Q: What is the target?

A: It is phosphopantetheine adenylyltransferase, an enzyme of coenzyme A biosynthesis.

Q: Here is the target sequence: MTTRVIYPGTFDPITNGHLDLIERAAAMFDHVVVGIAASPSKKPLFDLPERVALTQAITKHLPNVEIVGFSGLLVDFAKESNANILVRGLRAVSDFEYEFQLANMNRRLMPELETVFLTPSEENSFISSTIVKEVALHKGDVSQFVDLRITGALNAKLHTK

And here is the starting binder, a nanobody: QVQLVESGGGLVQPGGSLRLSCAASRSISGVTYMGWYRQAPGKERESVASHVTLYPINYADSVKGRFTISRDNAKNTVYLQMNSLKPEDTAVYYCTTYDPREEEFSWGQGTQVTVSS

Predicted starting complex, target first:
């Protein structure tokens, strides 16, 4: 039996917290599709092709991980990917209510779709792309939170002309 | 949204010390990021000190060993202790926090620090 799972998100940019969950999923499942959502309403710092390319570079050491950009409904993407399992991260109890409602909504739209929650390491639960982007915007050091290639991409996007 | 009010700035001679305070309007016990930034006239805002929970505190090289960030959750206050002040430290200092429940950064209005003879 071959299991395919989707780990969806914006990844703007990918952080060590995202990578932690991707690595955990890659160890547990046969194939992991990292679904990068276009997310235009979030006004991402990096466009979709940039987020895909950066995430591919960061995850190339994981042979069972595939990076795919998508727009539209997550359940439609899951059908197109032949995946019946969504992987989501849980950082805190406060996230659970939102994630539980989202999982119930997704099951209503696609009954065969199951949601699995993974927890990152404790320190990785405090990292987010939001913190990374804000700190980098103000020339703070983000090297503990992201890959060096992400640090370089942030500098190029935010601080060069 | 959390409101932050900085205080403790002022005029001080080179080599002097100041302690900046950042009072929050609500509990900061759930805050996962705290930071101090500064902006000198005609320059961009820059990081001075920052702390993500469970990570080492990060200081700008120009202040390392002289400045210390800390927090007192019981008083809902973030601090910046500034020792051995130099004229180059003259700036408006801003406090910031991130609470994941708010999903937004909070920023203070700033406090002026002037280091001059």
């Amino acid at each position: 039996m071959t299991t395919r799972v989707i780990y969806p998100g914006t990844f703007d940019p990918i952080t060590n917290g995202h990578l932690d969950l991707i690595e955990r999923a890659a160890a547990m499942f046969d194939h992991v599709v990292v679904g990068i959502a276009a997310s235009p309403s979030k006004k991402p710092l990096f466009d979709l092709p940039e987020r895909v390319a950066l995430t591919q570079a960061i995850t190339k050491h994981l042979p069972n991980v595939e990076i795919v950009g998508f727009s539209g409904l997550l359940v439609d993407f899951a059908k197109e990917s032949n995946a019946n399992i969504l992987v989501r991260g849980l950082r805190a109890v406060s996230d659970f209510e939102y994630e539980f409602q989202l999982a119930n909504m997704n099951r209503r739209l696609m009954p065969e779709l199951e949601t699995v929650f993974l927890t990152p390491s404790e320190e990785n639960s405090f990292i987010s792309s939001t913190i990374v982007k804000e700190v980098a915007l103000h020339k703070g050091d983000v090297s503990q939170f992201v890959d060096l290639r992400i640090t370089g991409a942030l500098n190029a996007k935010l601080h060069t002309k | 949204q959390v409101q932050l009010v900085e205080s403790g700035g002022g005029l001080v001679q080179p080599g002097g010390s100041l302690r900046l305070s950042c009072a929050a309007s609500r509990s900061i016990s759930g805050v996962t990021y705290m930071g101090w930034y500064r902006q000198a006239p005609g320059k961009e805002r820059e990081s001075v000190a920052s702390h993500v929970t469970l990570y080492p505190i990060n200081y700008a090289d120009s202040v390392k060993g002289r400045f210390t960030i800390s927090r007192d959750n019981a008083k809902n206050t973030v601090y910046l202790q500034m020792n051995s002040l130099k004229p180059e430290d003259t700036a408006v200092y801003y406090c910031t926090t991130y609470d994941p429940r708010e999903e937004e950064f909070s920023w203070g209005q700033g406090t002026q620090v002037t280091v001059s003879s």

Where do they meet?

A: On helices and loops between target residues E122 and F145, where hydrophobic F126, I127, I131, V135 and F145 lie among polar and charged residues. Numbering is sequential along each chain, not by an antibody scheme. All structures and binding effects here come from computation rather than measurement.

Q: What do the binder substitutions T53M and L54T do?

A: In CDR2, T53 touches target F126, and L54 touches E122, E123 and F126. Predicted affinity decreases sharply. No reliable pose emerges, so contacts cannot explain the loss, and the starting nanobody remains the working design.

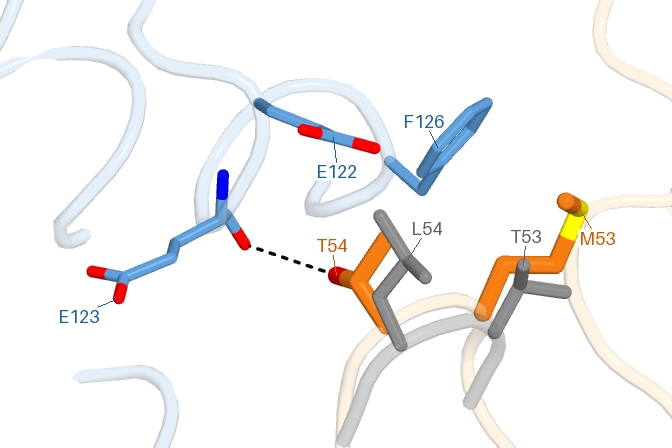
T53M and L54T near target E122, E123 and F126, with old side chains gray, new ones orange and target residues blue. Each close-up shows one of several predicted models, with close polar atoms joined by dashes; some don't hold up in repeat predictions, and the text doesn't count them.

Q: What about Y55L and N58R?

A: Also in CDR2, Y55 lies against target E123, I127, Q144 and F145 and hydrogen-bonds to N124, while N58 hydrogen-bonds to target D141. Predicted binding is improved, and this variant becomes the working design. L55 keeps target I127, Q144 and F145, and R58 forms a salt bridge with D141 and touches Q144. Binder P56 gains a backbone hydrogen bond to Q144, while binder L54 loses E123. The more compact leucine, the charge pairing or both may help.

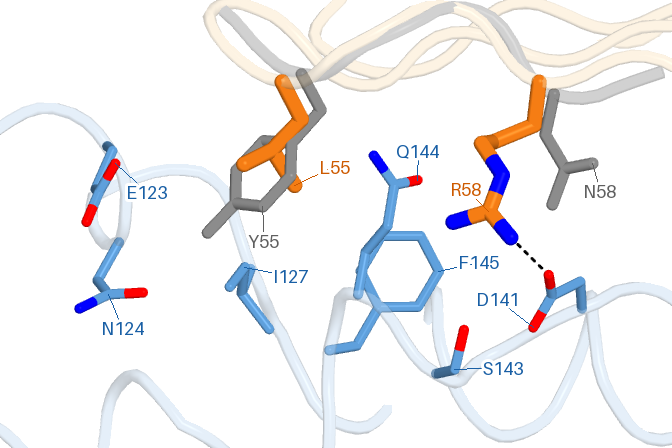
Y55L and N58R near target I127, D141, Q144 and F145.

Q: How do Y98F and F105T fare?

A: Both CDR3 residues rest on target T130 and I131, and F105 also reaches E134. The pair is predicted to be very harmful, leaving no dependable pose. Losing the tyrosine hydroxyl or shortening 105 to a polar side chain could be responsible.

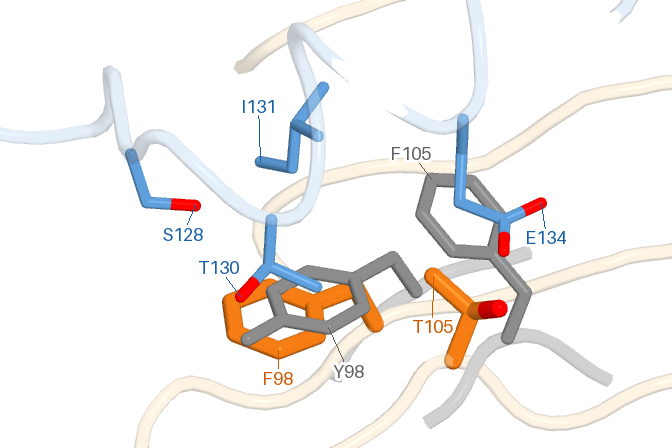
Y98F and F105T near target T130, I131 and E134.

Q: And L54Y with P56Y?

A: L54 contacts target E122 and F126, and P56 has its backbone bond to Q144. Predicted binding is greatly reduced. The variant's placement is uncertain, but two added rings might crowd or reshape CDR2.

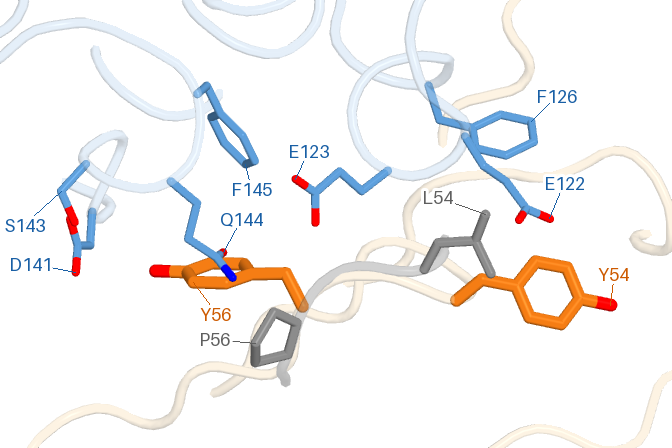
L54Y and P56Y, laid onto the working design's pose, near target E122, F126 and Q144.

Q: What happens with T32V and Y33N?

A: In CDR1, T32 touches target F126, and Y33 covers I131 and V135. This variant is predicted to impair binding severely and has no trustworthy pose. Small, polar asparagine may cover that hydrophobic patch poorly, though neither substitution is tested alone.

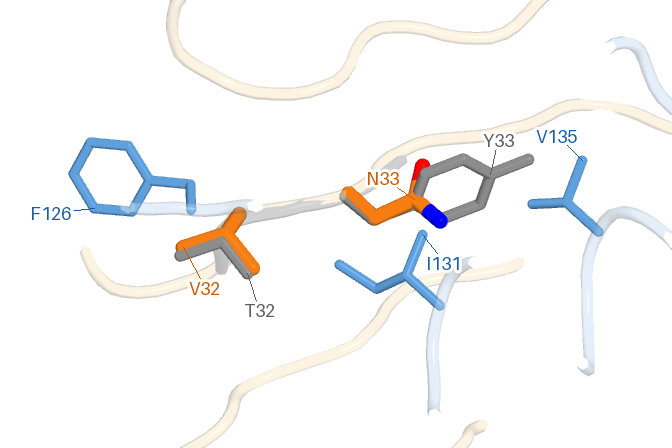
T32V and Y33N, laid onto the working design's pose, near target F126, I131 and V135.

Q: What about L55N and R58N?

A: L55 touches target I127, Q144 and F145, while R58 pairs with D141 and touches Q144. Predicted binding is essentially unchanged, so the working design keeps L55 and R58. N55 touches target F145 and hydrogen-bonds to the E123 backbone, N58 hydrogen-bonds to D141, and binder L54 regains E123. These contacts may offset those lost, suggesting that the salt bridge is dispensable.

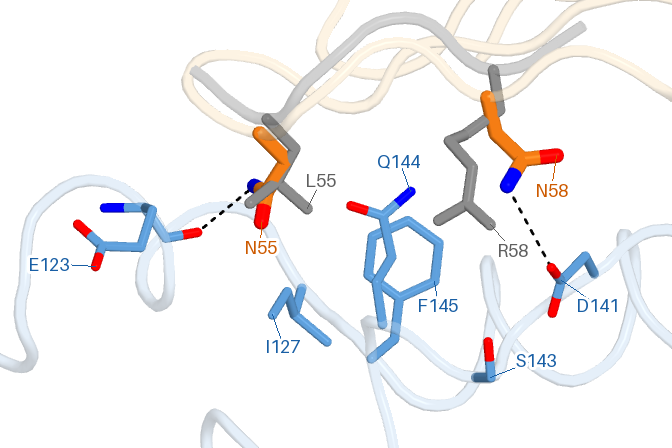
L55N and R58N near target E123, D141 and F145.

Q: How about Y98S and E103Y?

A: Y98 lies on target T130 and I131, whereas E103, also in CDR3, only grazes T130. Predicted affinity decreases steeply. Without a reliable pose, losing the ring at 98 is only a plausible cause.

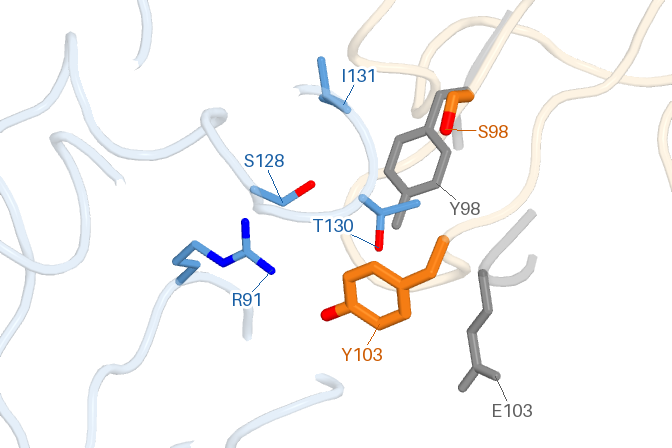
Y98S and E103Y, laid onto the working design's pose, near target R91, T130 and I131.

Q: What do L54Q and F105Y do?

A: L54 meets target E122 and F126, and F105 meets T130, I131 and E134. Together the substitutions are predicted to be strongly harmful. The binding mode is unresolved, but both add polar groups beside hydrophobic target residues, where shedding water may be costly.

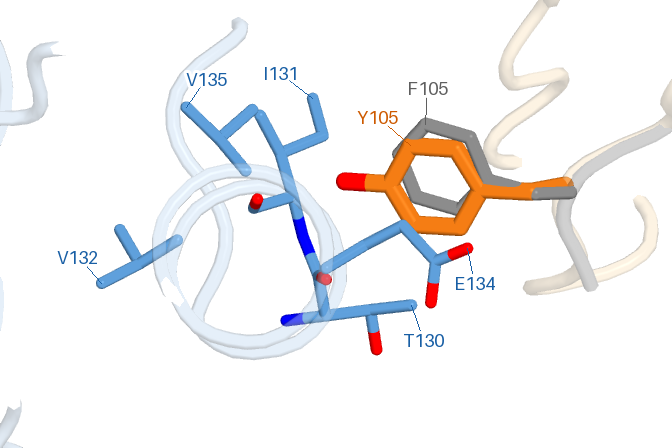
F105Y, laid onto the working design's pose, near target T130, I131 and E134.

Q: And E103N with F105L?

A: E103 brushes target T130, and F105 sits against T130, I131 and E134. Predicted binding is reduced. N103 makes no lasting contact, and L105 keeps only I131 and E134. Binder Y33 also loses target I131, and binder L55 loses I127 and F145, suggesting a wider loosening of the interface.

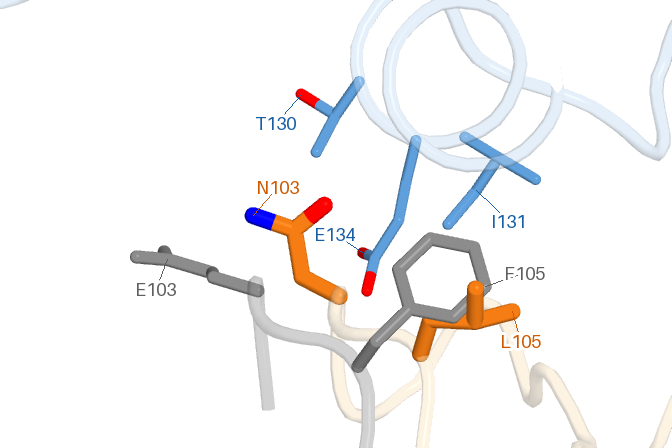
E103N and F105L near target T130, I131 and E134.

Q: What if Y33W accompanies F105L?

A: Y33 touches target I131 and V135, on the helix where F105 meets T130, I131 and E134. Here predicted affinity decreases greatly, and no clear pose results. Tryptophan may be too bulky at 33, though its effect is not isolated.

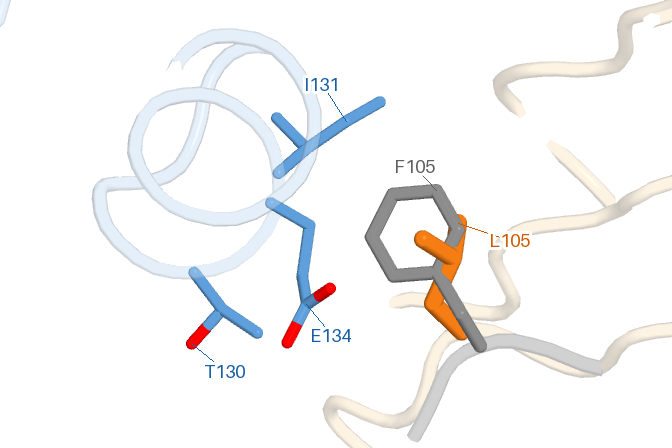
F105L near target T130, I131 and E134.

Q: How do T53S and F105I fare?

A: T53 leans on target F126, and F105 on T130, I131 and E134. They are predicted to impair binding heavily, with no dependable contacts to show why. Serine lacks threonine's methyl and isoleucine branches near the backbone, so either might disturb the fit.

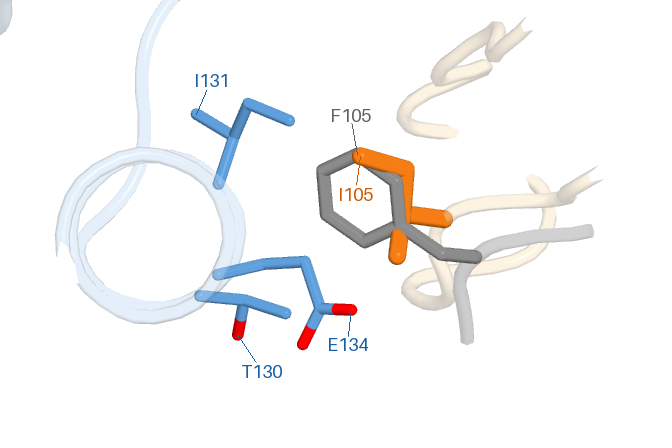
F105I near target T130, I131 and E134.

Q: What about P56N and F105Y?

A: P56 makes a backbone hydrogen bond to target Q144, and F105 contacts T130, I131 and E134. Predicted binding is much reduced, and the pose is uncertain. Replacing proline may loosen CDR2, or the added hydroxyl at 105 may be poorly accommodated.

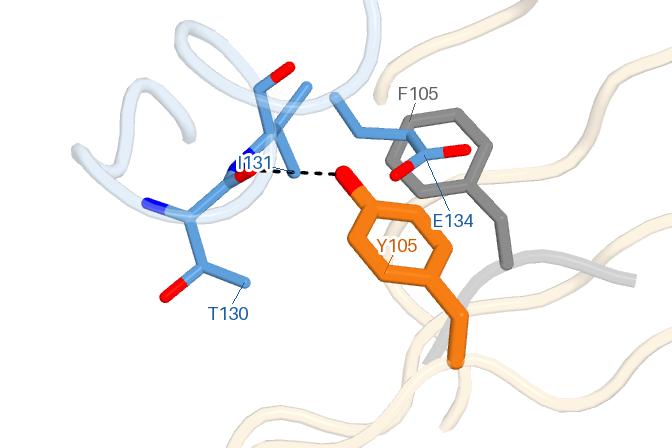
F105Y near target T130, I131 and E134.

Q: What happens with T32V and L54M?

A: T32 and L54 both touch target F126, and L54 also reaches E122. Predicted affinity increases, and both substitutions join the working design. V32 and M54 keep the same partners, so the contacts do not explain the gain. Nonpolar valine and flexible methionine may settle better around F126.

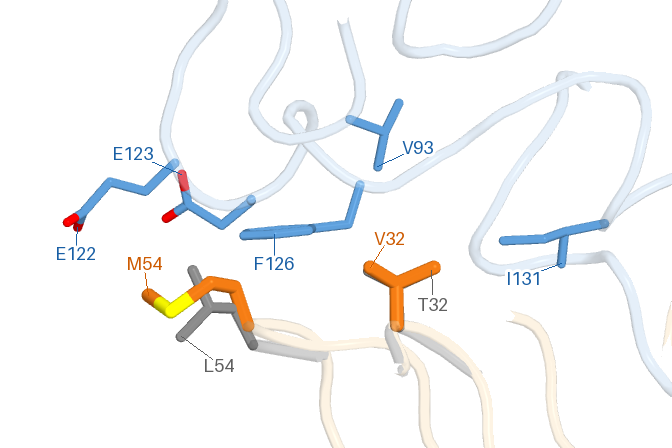
T32V and L54M near target E122, E123 and F126.

Q: And V52W with F105W?

A: V52, in CDR2, touches target F126 and F145, while F105 touches T130, I131 and E134. This variant is predicted to be highly harmful. It cannot be placed reliably, perhaps because one or both tryptophans exceed the available space.

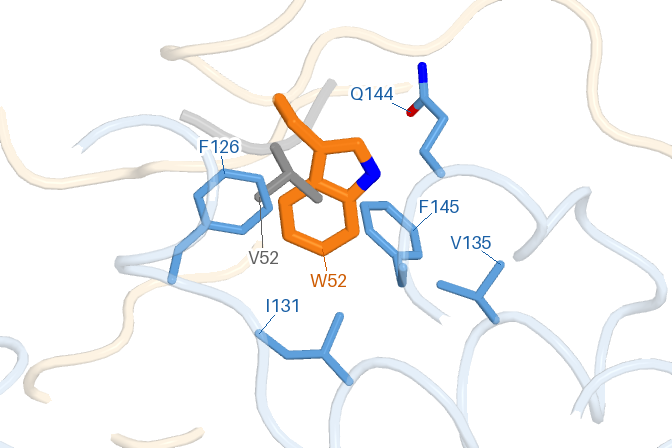
V52W near target F126, I131 and F145.

Q: What do Y33S and Y98S do?

A: Both tyrosines contact target I131, with Y33 also on V135 and Y98 on T130. Predicted binding is severely reduced. No convincing pose remains, and the serines are probably too short to cover this helix.

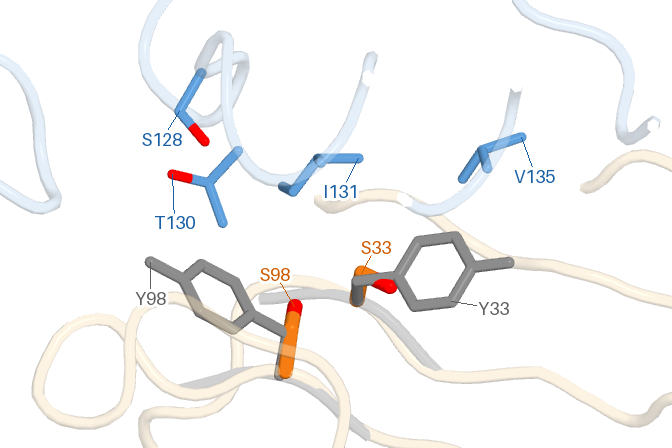
Y33S and Y98S, laid onto the working design's pose, near target T130, I131 and V135.

Q: How about V52L and F105L?

A: V52 rests against target F126 and F145, and F105 against T130, I131 and E134. The pair is predicted to improve binding and enters the working design. L52 keeps its partners and adds target I127. L105 gives up T130 and I131 but still touches E134 and gains a backbone hydrogen bond to it. Elsewhere, binder Y37 gains target G140, binder W107 loses its hydrogen bond to E134, and binder E104 approaches the like-charged E134. Fuller packing at 52 may outweigh the costs, but neither substitution can take sole credit.

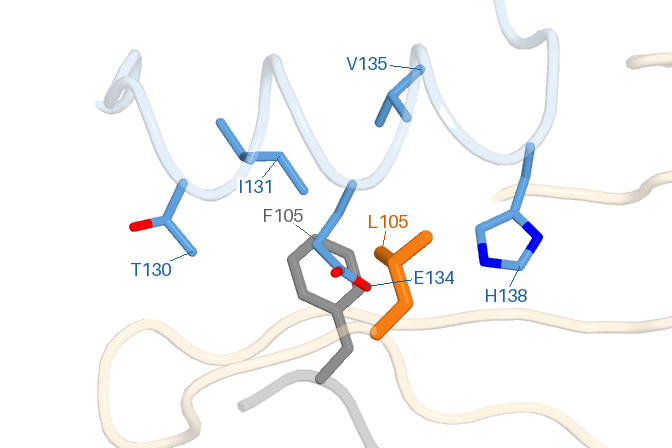
F105L near target T130, I131, E134 and H138.

Q: Which design is best overall?

A: The one carrying T32V, V52L, L54M, Y55L, N58R and F105L. Its predicted binding is greatly improved over the start, and its interface is modelled with confidence.

Its sequence is: QVQLVESGGGLVQPGGSLRLSCAASRSISGVVYMGWYRQAPGKERESVASHLTMLPIRYADSVKGRFTISRDNAKNTVYLQMNSLKPEDTAVYYCTTYDPREEELSWGQGTQVTVSS

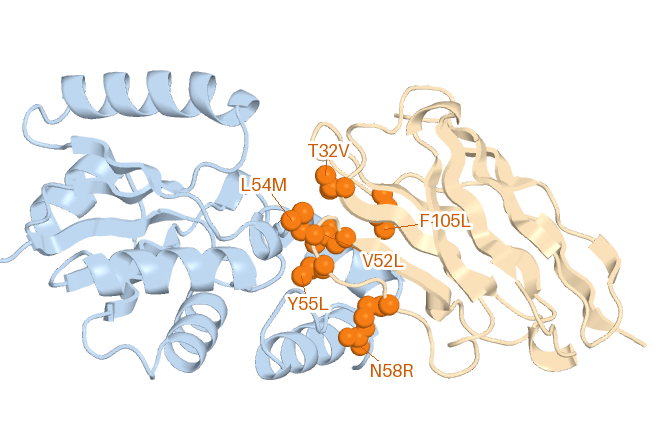
The final complex, with the target pale blue, the binder pale orange and side chains that differ from the start as orange spheres.

Q: What does this target want from a binder?

A: The predictions favor moderately sized nonpolar side chains around target F126, I127 and F145, supplied by binder V32, L52, M54 and L55, with T53 and P56 retained. They favor keeping binder Y33 and Y98 over the helix bearing I131. Target D141 suits a polar partner at 58: arginine, or asparagine when paired with N55. In the binder's unvaried framework, Y37 and W107 contact target H138, and E44 pairs with target K139.

Binder position 105 depends on context, since leucine is favored alongside V52L but not in its other pairings. Variants with threonine, isoleucine, tyrosine or tryptophan there all have much lower predicted affinity. The predictions also discourage large rings at 52, 54 or 56, polar replacements at 54, and replacing Y33, T53 or Y98. Because every variant changes two residues, these preferences describe combinations more firmly than single positions.